An antibody Fv against a Verrucomicrobiota amino acid decarboxylase

The starting design is an antibody Fv set against a largely loop-built surface of an amino acid decarboxylase from Verrucomicrobiota, possibly a single domain of the enzyme.

Target: MDYGIQLGRRFRALKAWVIWRSLGRQGIMARLREQIRLANLLADWIKTDNRFELAARVSMGVVCFRFVGANEKKLDNLNSELVEQINASGRAYLTQTKLRGRTVMRVGFGNVLTTEGHVRKVWQIIQETASKL

Starting Fv: VH: EVQLQESGPSLVKPSQTLSLTCSVTGDSISSGRWSWIRKFPGNKLEYMGYIDIVEDTYYHPSLKSRISITRDTSKNQYYLQLNSVTTEDTATYYCARRQNEYWGQGTSVTVSS VL: DIVLTQSPATLSVTPGDSVSLSCRASQSVINYLHWYQQKSHESPRLLIKYATELESGIPSRFSGSGSGTDFTLSINSVETEDFGMYFCQQLVEIHTTFGGGTKLEIK

Co-folded model of the target and the binder:
Amino acid sequence: MDYGIQLGRRFRALKAWVIWRSLGRQGIMARLREQIRLANLLADWIKTDNRFELAARVSMGVVCFRFVGANEKKLDNLNSELVEQINASGRAYLTQTKLRGRTVMRVGFGNVLTTEGHVRKVWQIIQETASKL
Amino acid sequence: EVQLQESGPSLVKPSQTLSLTCSVTGDSISSGRWSWIRKFPGNKLEYMGYIDIVEDTYYHPSLKSRISITRDTSKNQYYLQLNSVTTEDTATYYCARRQNEYWGQGTSVTVSS
Amino acid sequence: DIVLTQSPATLSVTPGDSVSLSCRASQSVINYLHWYQQKSHESPRLLIKYATELESGIPSRFSGSGSGTDFTLSINSVETEDFGMYFCQQLVEIHTTFGGGTKLEIK
């Protein structure tokens, strides 16, 4: 009786393993599609806040954007300061780069930014920090 | 440093298409948002719309069926096309950078027979 | 649409007077409100960004105050070059709107 139950579990475990291997590939594809969706969601939110503008097309799960809520002369320093303040808070991580001679901010999507809730918190932190500039 | 200059016809007949050009110097139109704004007789200002870095556009809801904003980054110019104009489209038309810190000098357009 | 109501429509003053111009929003715009000056035959000139931030190159006699729905542009000791139209603009929404303007004219 116990052997019959254990044998049934072994066959289900084998089927589950085959399903998991196939689902693993599908799961990886679904994860990559979700990262792209989340990047575009952040980009859409950025477009609705007049203090910011996109600096490039969303590409490969990376969002580049720029704070523009101050005089042009101040913007490079303020974008660097914004990145530094956000990163120093430990609540989010951004990088900075130059595009066409202007300092811009980058958010890369990976394991940390895997849910809409995480992305929304990062966006809120960006907006909160910008309000204190 | 950034300068914007409007150009185009000053007189357009009803039902025709109004086409304006904004020439930009001192900045690249390939980044940021670039706008069209008009001022009616009586000093009412209307934000018409913009074109952004990825060539996405926003248009005023009342104009959405008639307006087109496009750009040519090789000439550093962006364009307004307003179809099927009426006398109510008589206005001074301005191009402006999105934050409105830089405006063109404006071009007066009259729609009349 | 967010409606911005500017008052008064016309304000007649003598150079040297101090004045305040009002902009009231139909709903909160937080601090996303700009002030512009437009003199005759000129393009609009940005004066104040984000309710209170003086734009570079604008004289310090101009100042902005307020938040939410009630905003004020103040000019301390009006100069002859200040006469013209003044507009407010809300930028809290993608569909930005302007006030109807206040004409500042010589008495």

All structures and effects on binding here are computed by a predictive model, not measured. Numbering runs sequentially along each chain, without an antibody scheme.

The heavy chain reaches target Lys47, the stretch from Leu54 to Arg57, and Arg100 and Arg102. The light chain lies against target Arg51, Gly69 and Ala70, and both chains meet target Asn50. Each mutant is compared with the parent sequence, the best design up to that point.

The first mutant combines heavy-chain p.Arg33Asp with light-chain p.Tyr32Gly. Arg33 hydrogen-bonds to the target Lys47 backbone, while Tyr32 packs against and hydrogen-bonds to target Arg51. The pair is predicted to be deleterious. The model cannot place it confidently; losing either large side chain could be responsible.

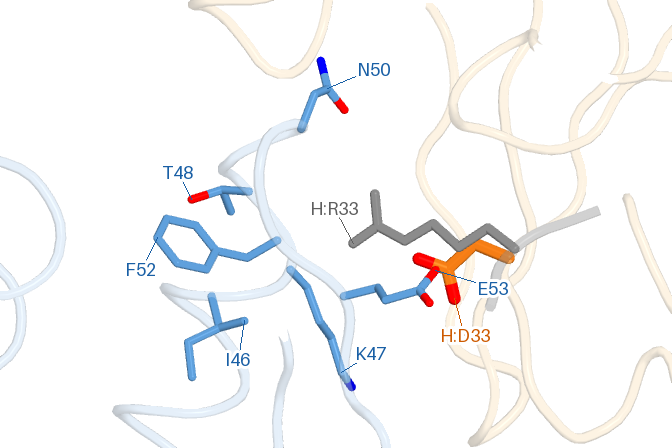
Heavy-chain p.Arg33Asp near target Lys47 and Asn50, with the old side chain gray, the new one orange and target residues blue. Here and below, any dashes link polar atoms that lie close in one sampled model; the text goes by what most predictions agree on, which may be fewer bonds.

Heavy-chain p.Ser30Arg replaces a serine that hydrogen-bonds to target Arg100. The mutation is predicted to be neutral and is not kept. The arginine only grazes Arg100, suggesting that the original bond matters little, though small contact changes elsewhere may compensate.

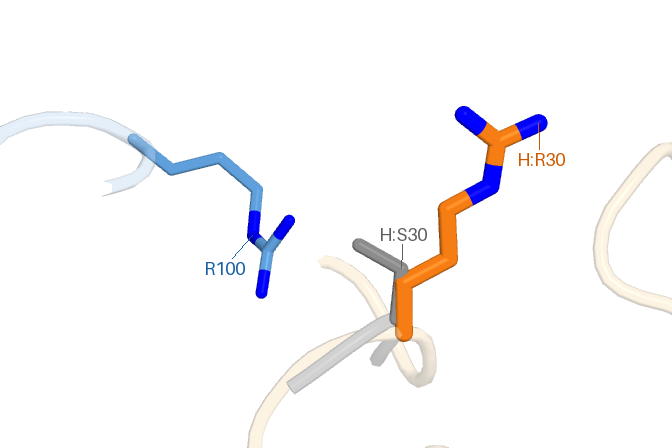
Heavy-chain p.Ser30Arg beside target Arg100.

Light-chain p.Glu53Trp/p.Val92Asp alters two marginal contacts, Glu53 with target Ala70 and Lys74, and Val92 with target Thr48 and Asn50. This mutant comes out behind in the prediction. With no reliable pose, neither the added bulk nor the relocated charge can be singled out.

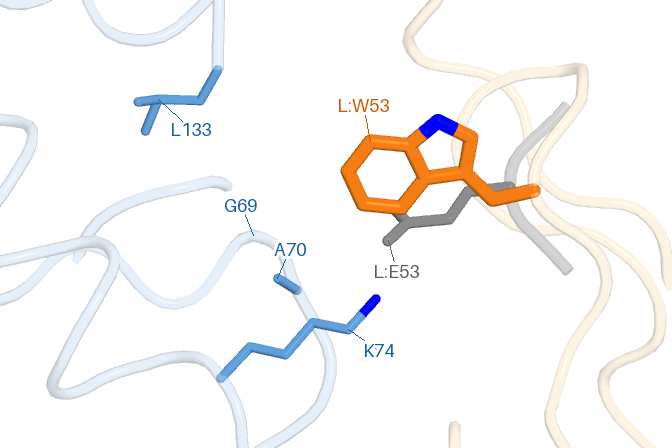
Light-chain p.Glu53Trp near target Gly69, Ala70, Lys74 and Leu133.

Light-chain p.Val92Thr gives that same valine, at the fringe of target Thr48 and Asn50, a polar replacement of similar shape. The predicted effect is neutral, and valine stays. Threonine just brushes Asn50, so its hydroxyl apparently finds no useful partner.

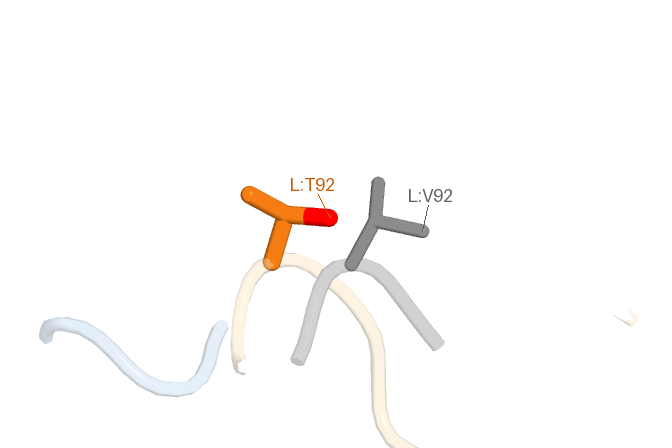
Light-chain p.Val92Thr, with no target residue close enough to be drawn.

Heavy-chain p.Arg33Trp exchanges the arginine bonded to the target Lys47 backbone for a large aromatic. The mutant is expected to be a weaker binder. Its placement is uncertain, so a poor fit of the rigid indole is only a guess.

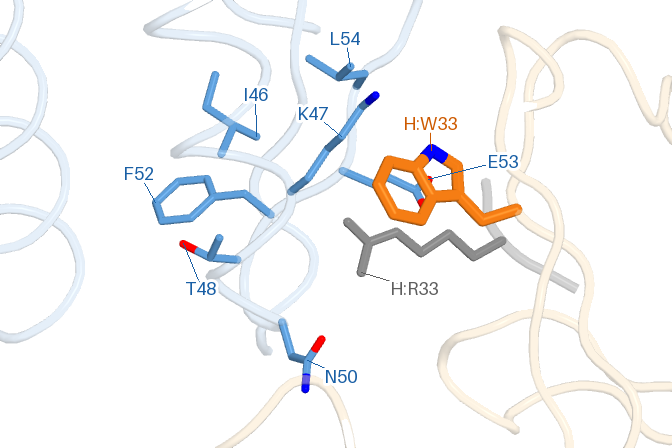
Heavy-chain p.Arg33Trp near target Lys47, Asn50, Glu53 and Leu54.

Heavy-chain p.Arg33Tyr with light-chain p.Val92Leu revisits both the bond to target Lys47 and the loose contact with target Thr48 and Asn50. The pair comes out ahead in the prediction and becomes the parent sequence. Tyr33 packs against target Glu53 and hydrogen-bonds to the target Leu54 backbone, while Leu92 only skims Asn50. A slimmer ring with a hydroxyl may fit where tryptophan does not, but the credit cannot be divided.

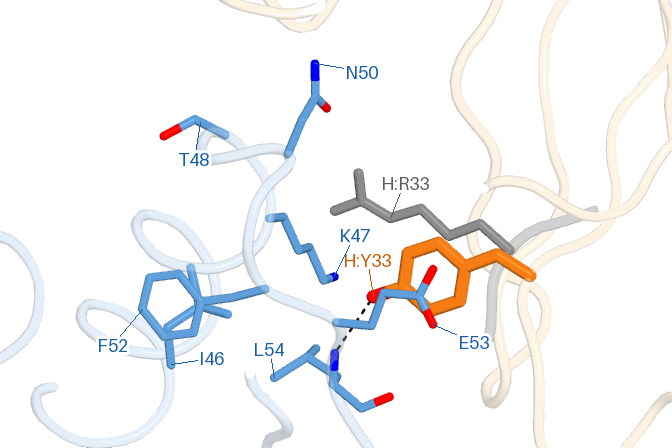
Heavy-chain p.Arg33Tyr near target Lys47, Glu53 and Leu54.

Light-chain p.Ile94Ser shrinks a hydrophobic residue that makes slight contact with target Lys47 and Asn50. This mutant is expected to be a much stronger binder and is carried forward. Ser94 hydrogen-bonds to the backbone of target Lys47, Asp49 and Asn50, and meets target Thr48 through packing and a backbone-to-backbone bond. A small hydroxyl side chain probably lets the loop settle against these exposed peptide groups. Heavy-chain Tyr58 also gains packing on Thr48, and light-chain Ile30 on target Ser131, although heavy-chain Asp27 loses its salt bridge to target Arg102.

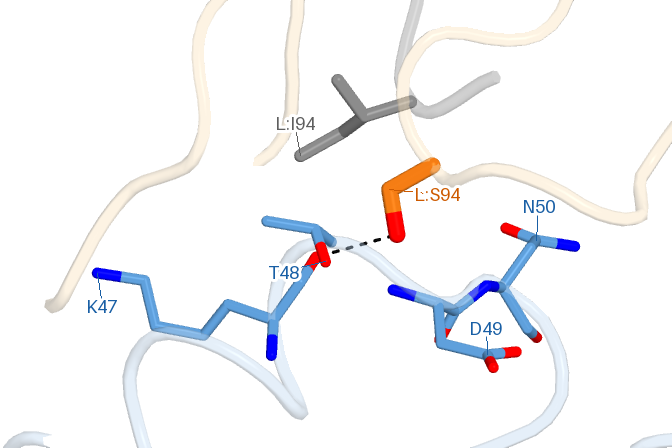
Light-chain p.Ile94Ser beside target Lys47, Thr48, Asp49 and Asn50.

Heavy-chain p.Gln99Asn shortens a side chain that now sits loosely against target Asn50, Glu53 and Val68. The predicted effect is strongly negative. Asparagine has the same faint contacts, so the local picture does not explain this. The recently gained packing on target Thr48 and Ser131 disappears, hinting at a wider change in seating.

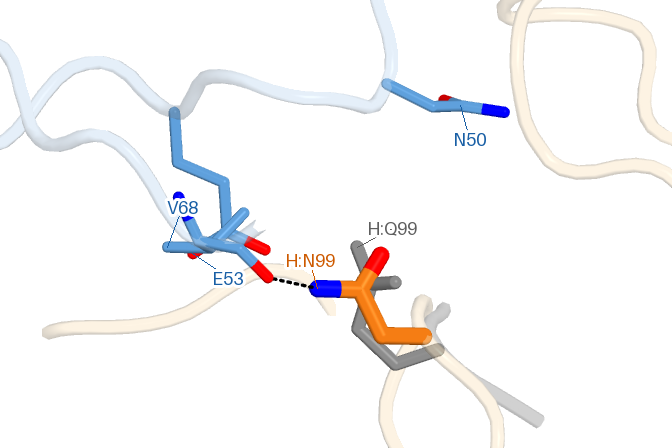
Heavy-chain p.Gln99Asn among target Asn50, Glu53 and Val68.

In light-chain p.Ile30Ser/p.Lys49Gln/p.Thr96Asn, the outgoing isoleucine packs on target Ser131, the framework lysine grazes target Asn71, and the threonine grazes target Asn50. The mutant falls far behind in the prediction. Ser30 has no steady contact, the other replacements remain peripheral, and the Fv shifts, losing heavy-chain contacts with target Lys47, Thr48 and Phe52. Lost isoleucine packing may contribute, but it is not isolated.

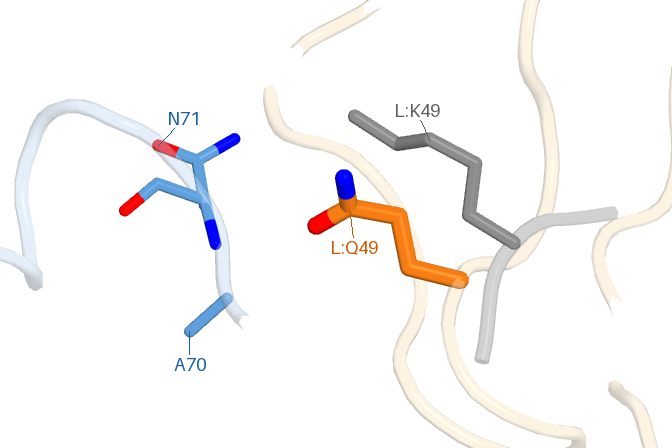
Light-chain p.Lys49Gln near target Ala70 and Asn71.

Light-chain p.Asn31Lys lengthens a residue with no stable target contact. It is predicted to be beneficial and joins the parent sequence. Lys31 hydrogen-bonds to the backbone of target Leu133, the last residue shown, probably because it has the reach that asparagine lacks. The gain comes despite a lost salt bridge between heavy-chain Asp56 and target Lys47.

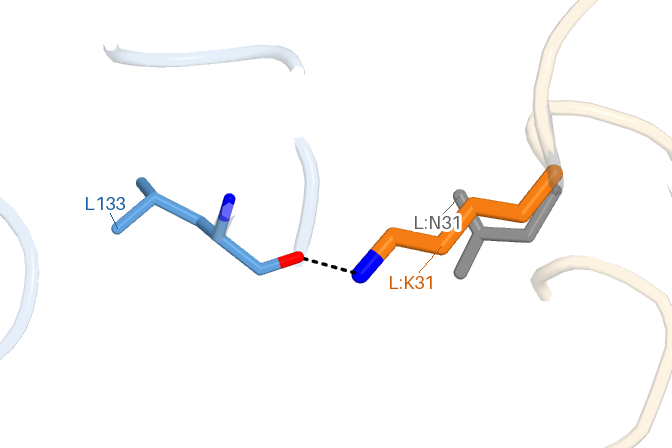
Light-chain p.Asn31Lys beside target Leu133.

Heavy-chain p.Ile53Val trims a residue packed against target Ala55. The mutant is expected to be a much weaker binder. Valine makes only glancing contact with target Leu54, Ala55 and Ala56, and the return of the heavy-chain Asp56 salt bridge does not rescue it. Isoleucine's extra carbon seems necessary to reach this shallow surface.

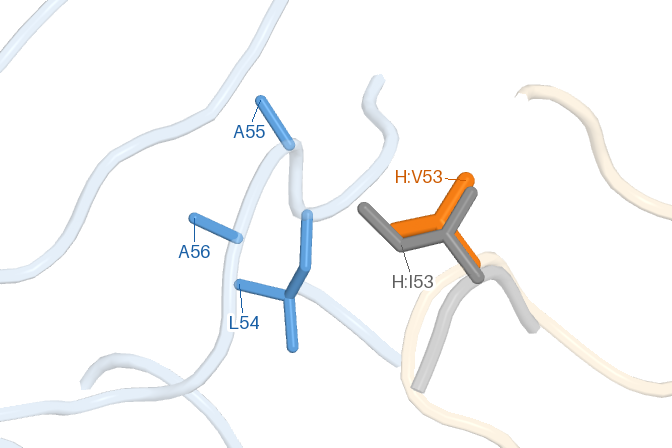
Heavy-chain p.Ile53Val against target Leu54, Ala55 and Ala56.

Light-chain p.Leu92Gln changes a leucine that by now packs on target Arg51 and shares a backbone-to-backbone hydrogen bond with target Asn50. The mutation is predicted to be strongly deleterious. Glutamine keeps neither interaction, and light-chain Ser94 loses its backbone-to-backbone bond with target Thr48. Leucine probably steadies this loop by resting on the nonpolar part of Arg51.

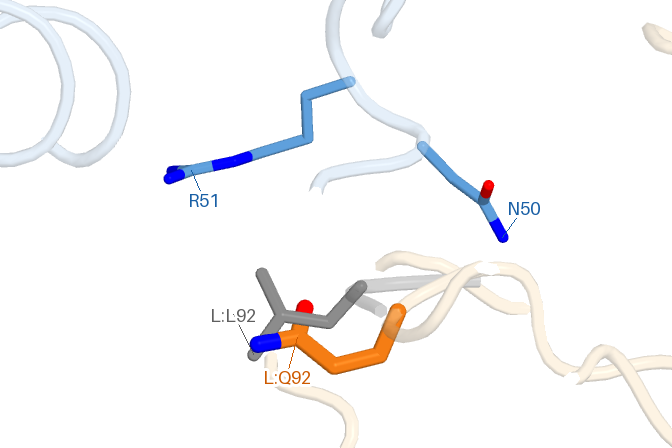
Light-chain p.Leu92Gln near target Asn50 and Arg51.

Heavy-chain p.Val54Gln is combined with light-chain p.Leu92Tyr/p.Ser94Val. Val54 packs on target Arg57, Leu92 engages target Asn50 and Arg51, and Ser94 bonds along the target backbone from Lys47 to Asn50. The predicted effect is strongly negative. Gln54 adds packing on target Leu54 and a bond to the target Val58 backbone, but Tyr92 hardly reaches Asn50, and Val94 retains only packing on target Thr48. The lost light-chain bonds plausibly outweigh any heavy-chain gain.

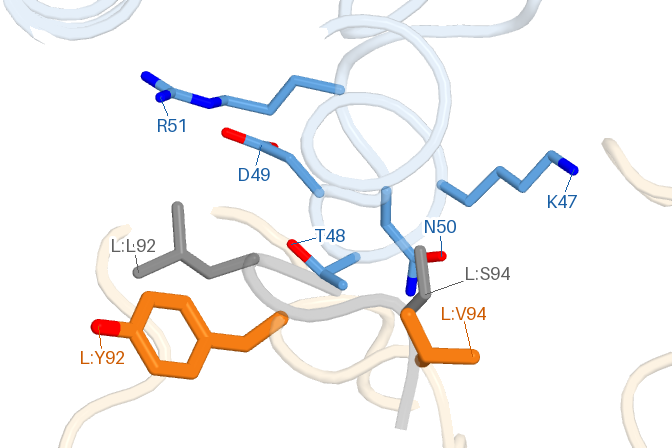
Light-chain p.Leu92Tyr/p.Ser94Val along target Lys47 through Arg51.

Light-chain p.Tyr50Asp replaces a ring that lies over target Gly69 and Ala70 and hydrogen-bonds to the Ala70 backbone. It comes out far behind in the prediction. Aspartate scarcely contacts Gly69, and light-chain Glu53 loses a salt bridge to target Lys74. These small target residues leave an exposed backbone that likely suits a broad ring better than a short acid.

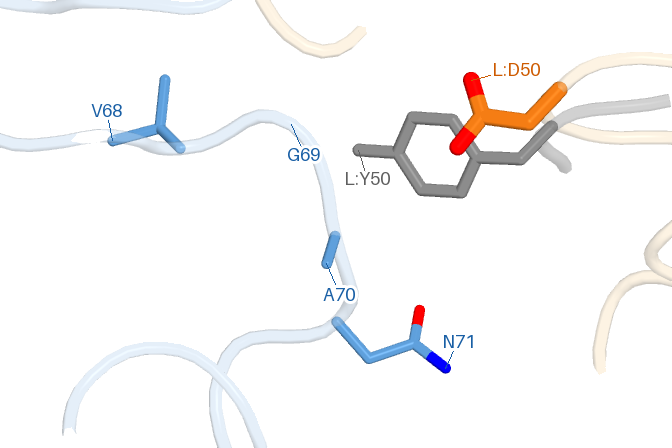
Light-chain p.Tyr50Asp near target Val68, Gly69, Ala70 and Asn71.

Heavy-chain p.Tyr33Arg/p.Asp56Gly is paired with light-chain p.His95Ser. Tyr33 contacts target Glu53 and Leu54, Asp56 only brushes target Lys47, and His95 has no consistent partner. The mutant is expected to be a stronger binder and becomes the parent sequence. The restored Arg33 now hydrogen-bonds to target Asn50 and to the backbone of both Asn50 and Phe52, while heavy-chain Arg98 releases Asn50 and Glu53. Gly56 and Ser95 add no contacts but might relax their loops, so arginine cannot take sole credit.

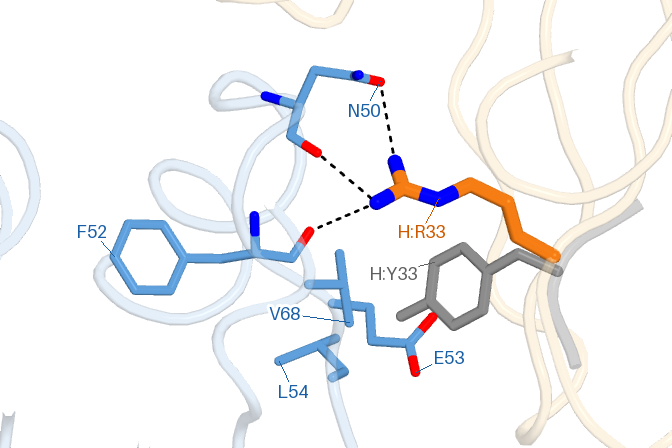
Heavy-chain p.Tyr33Arg near target Asn50, Phe52, Glu53 and Leu54.

Light-chain p.Tyr32Trp/p.Leu92Arg/p.Ser94Asn alters the tyrosine packed on target Arg51 and Gly69, the leucine on Arg51, and the serine bonded along target Lys47 to Asn50. The combination is predicted to be strongly deleterious. Trp32 extends to target Phe67 and Ser131, and Arg92 forms a salt bridge with target Asp49 but brings its positive charge close to Arg51. Asn94 keeps only part of serine's network, and both light-chain Leu91 and Arg92 lack the former backbone bonds to Asn50. Crowding and repulsion may outweigh the new contacts, though no mutation is isolated.

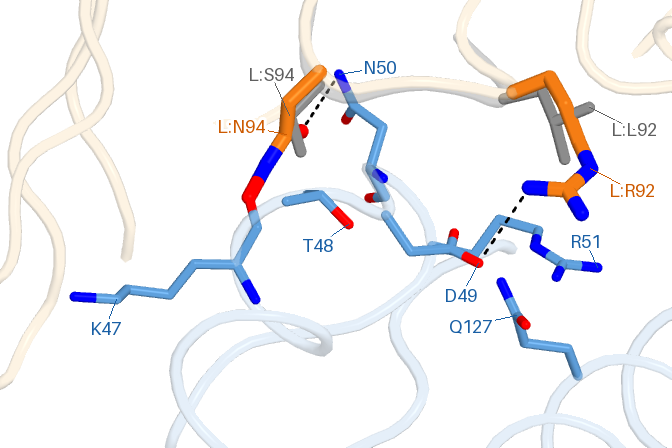
Light-chain p.Leu92Arg/p.Ser94Asn along target Lys47 through Arg51.

The best design carries heavy-chain p.Asp56Gly and light-chain p.Asn31Lys/p.Val92Leu/p.Ile94Ser/p.His95Ser, with heavy-chain position 33 back at arginine. Its interface is modelled confidently, and it is expected to be a much stronger binder than the start.

Final Fv: VH: EVQLQESGPSLVKPSQTLSLTCSVTGDSISSGRWSWIRKFPGNKLEYMGYIDIVEGTYYHPSLKSRISITRDTSKNQYYLQLNSVTTEDTATYYCARRQNEYWGQGTSVTVSS VL: DIVLTQSPATLSVTPGDSVSLSCRASQSVIKYLHWYQQKSHESPRLLIKYATELESGIPSRFSGSGSGTDFTLSINSVETEDFGMYFCQQLLESSTTFGGGTKLEIK

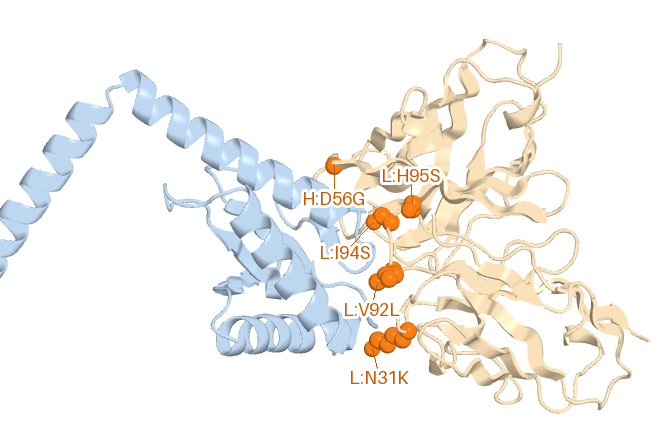
The final complex, with the target pale blue, the binder pale orange and side chains that differ from the start as orange spheres.

The predictions favor a binder that hydrogen-bonds closely to the target loop from Lys47 to Asn50. That means a small hydroxyl side chain at light-chain 94, supported by leucine at light-chain 92 against target Arg51. Heavy-chain 33 accommodates arginine or tyrosine, depending on its companions. Around this center, the model prefers light-chain Tyr50 over target Gly69 and Ala70, heavy-chain Ile53 on target Ala55, the full length of heavy-chain Gln99, and light-chain Lys31 reaching target Leu133.

The predictions disfavor shortening those side chains, tryptophan at heavy-chain 33, and glutamine in place of light-chain Leu92. Less certainly, they argue against larger residues at light-chain 94 and positive charge beside target Arg51. Salt bridges to target Lys47 and Arg102 appear dispensable, and are no substitute in the model for a close fit to the target backbone.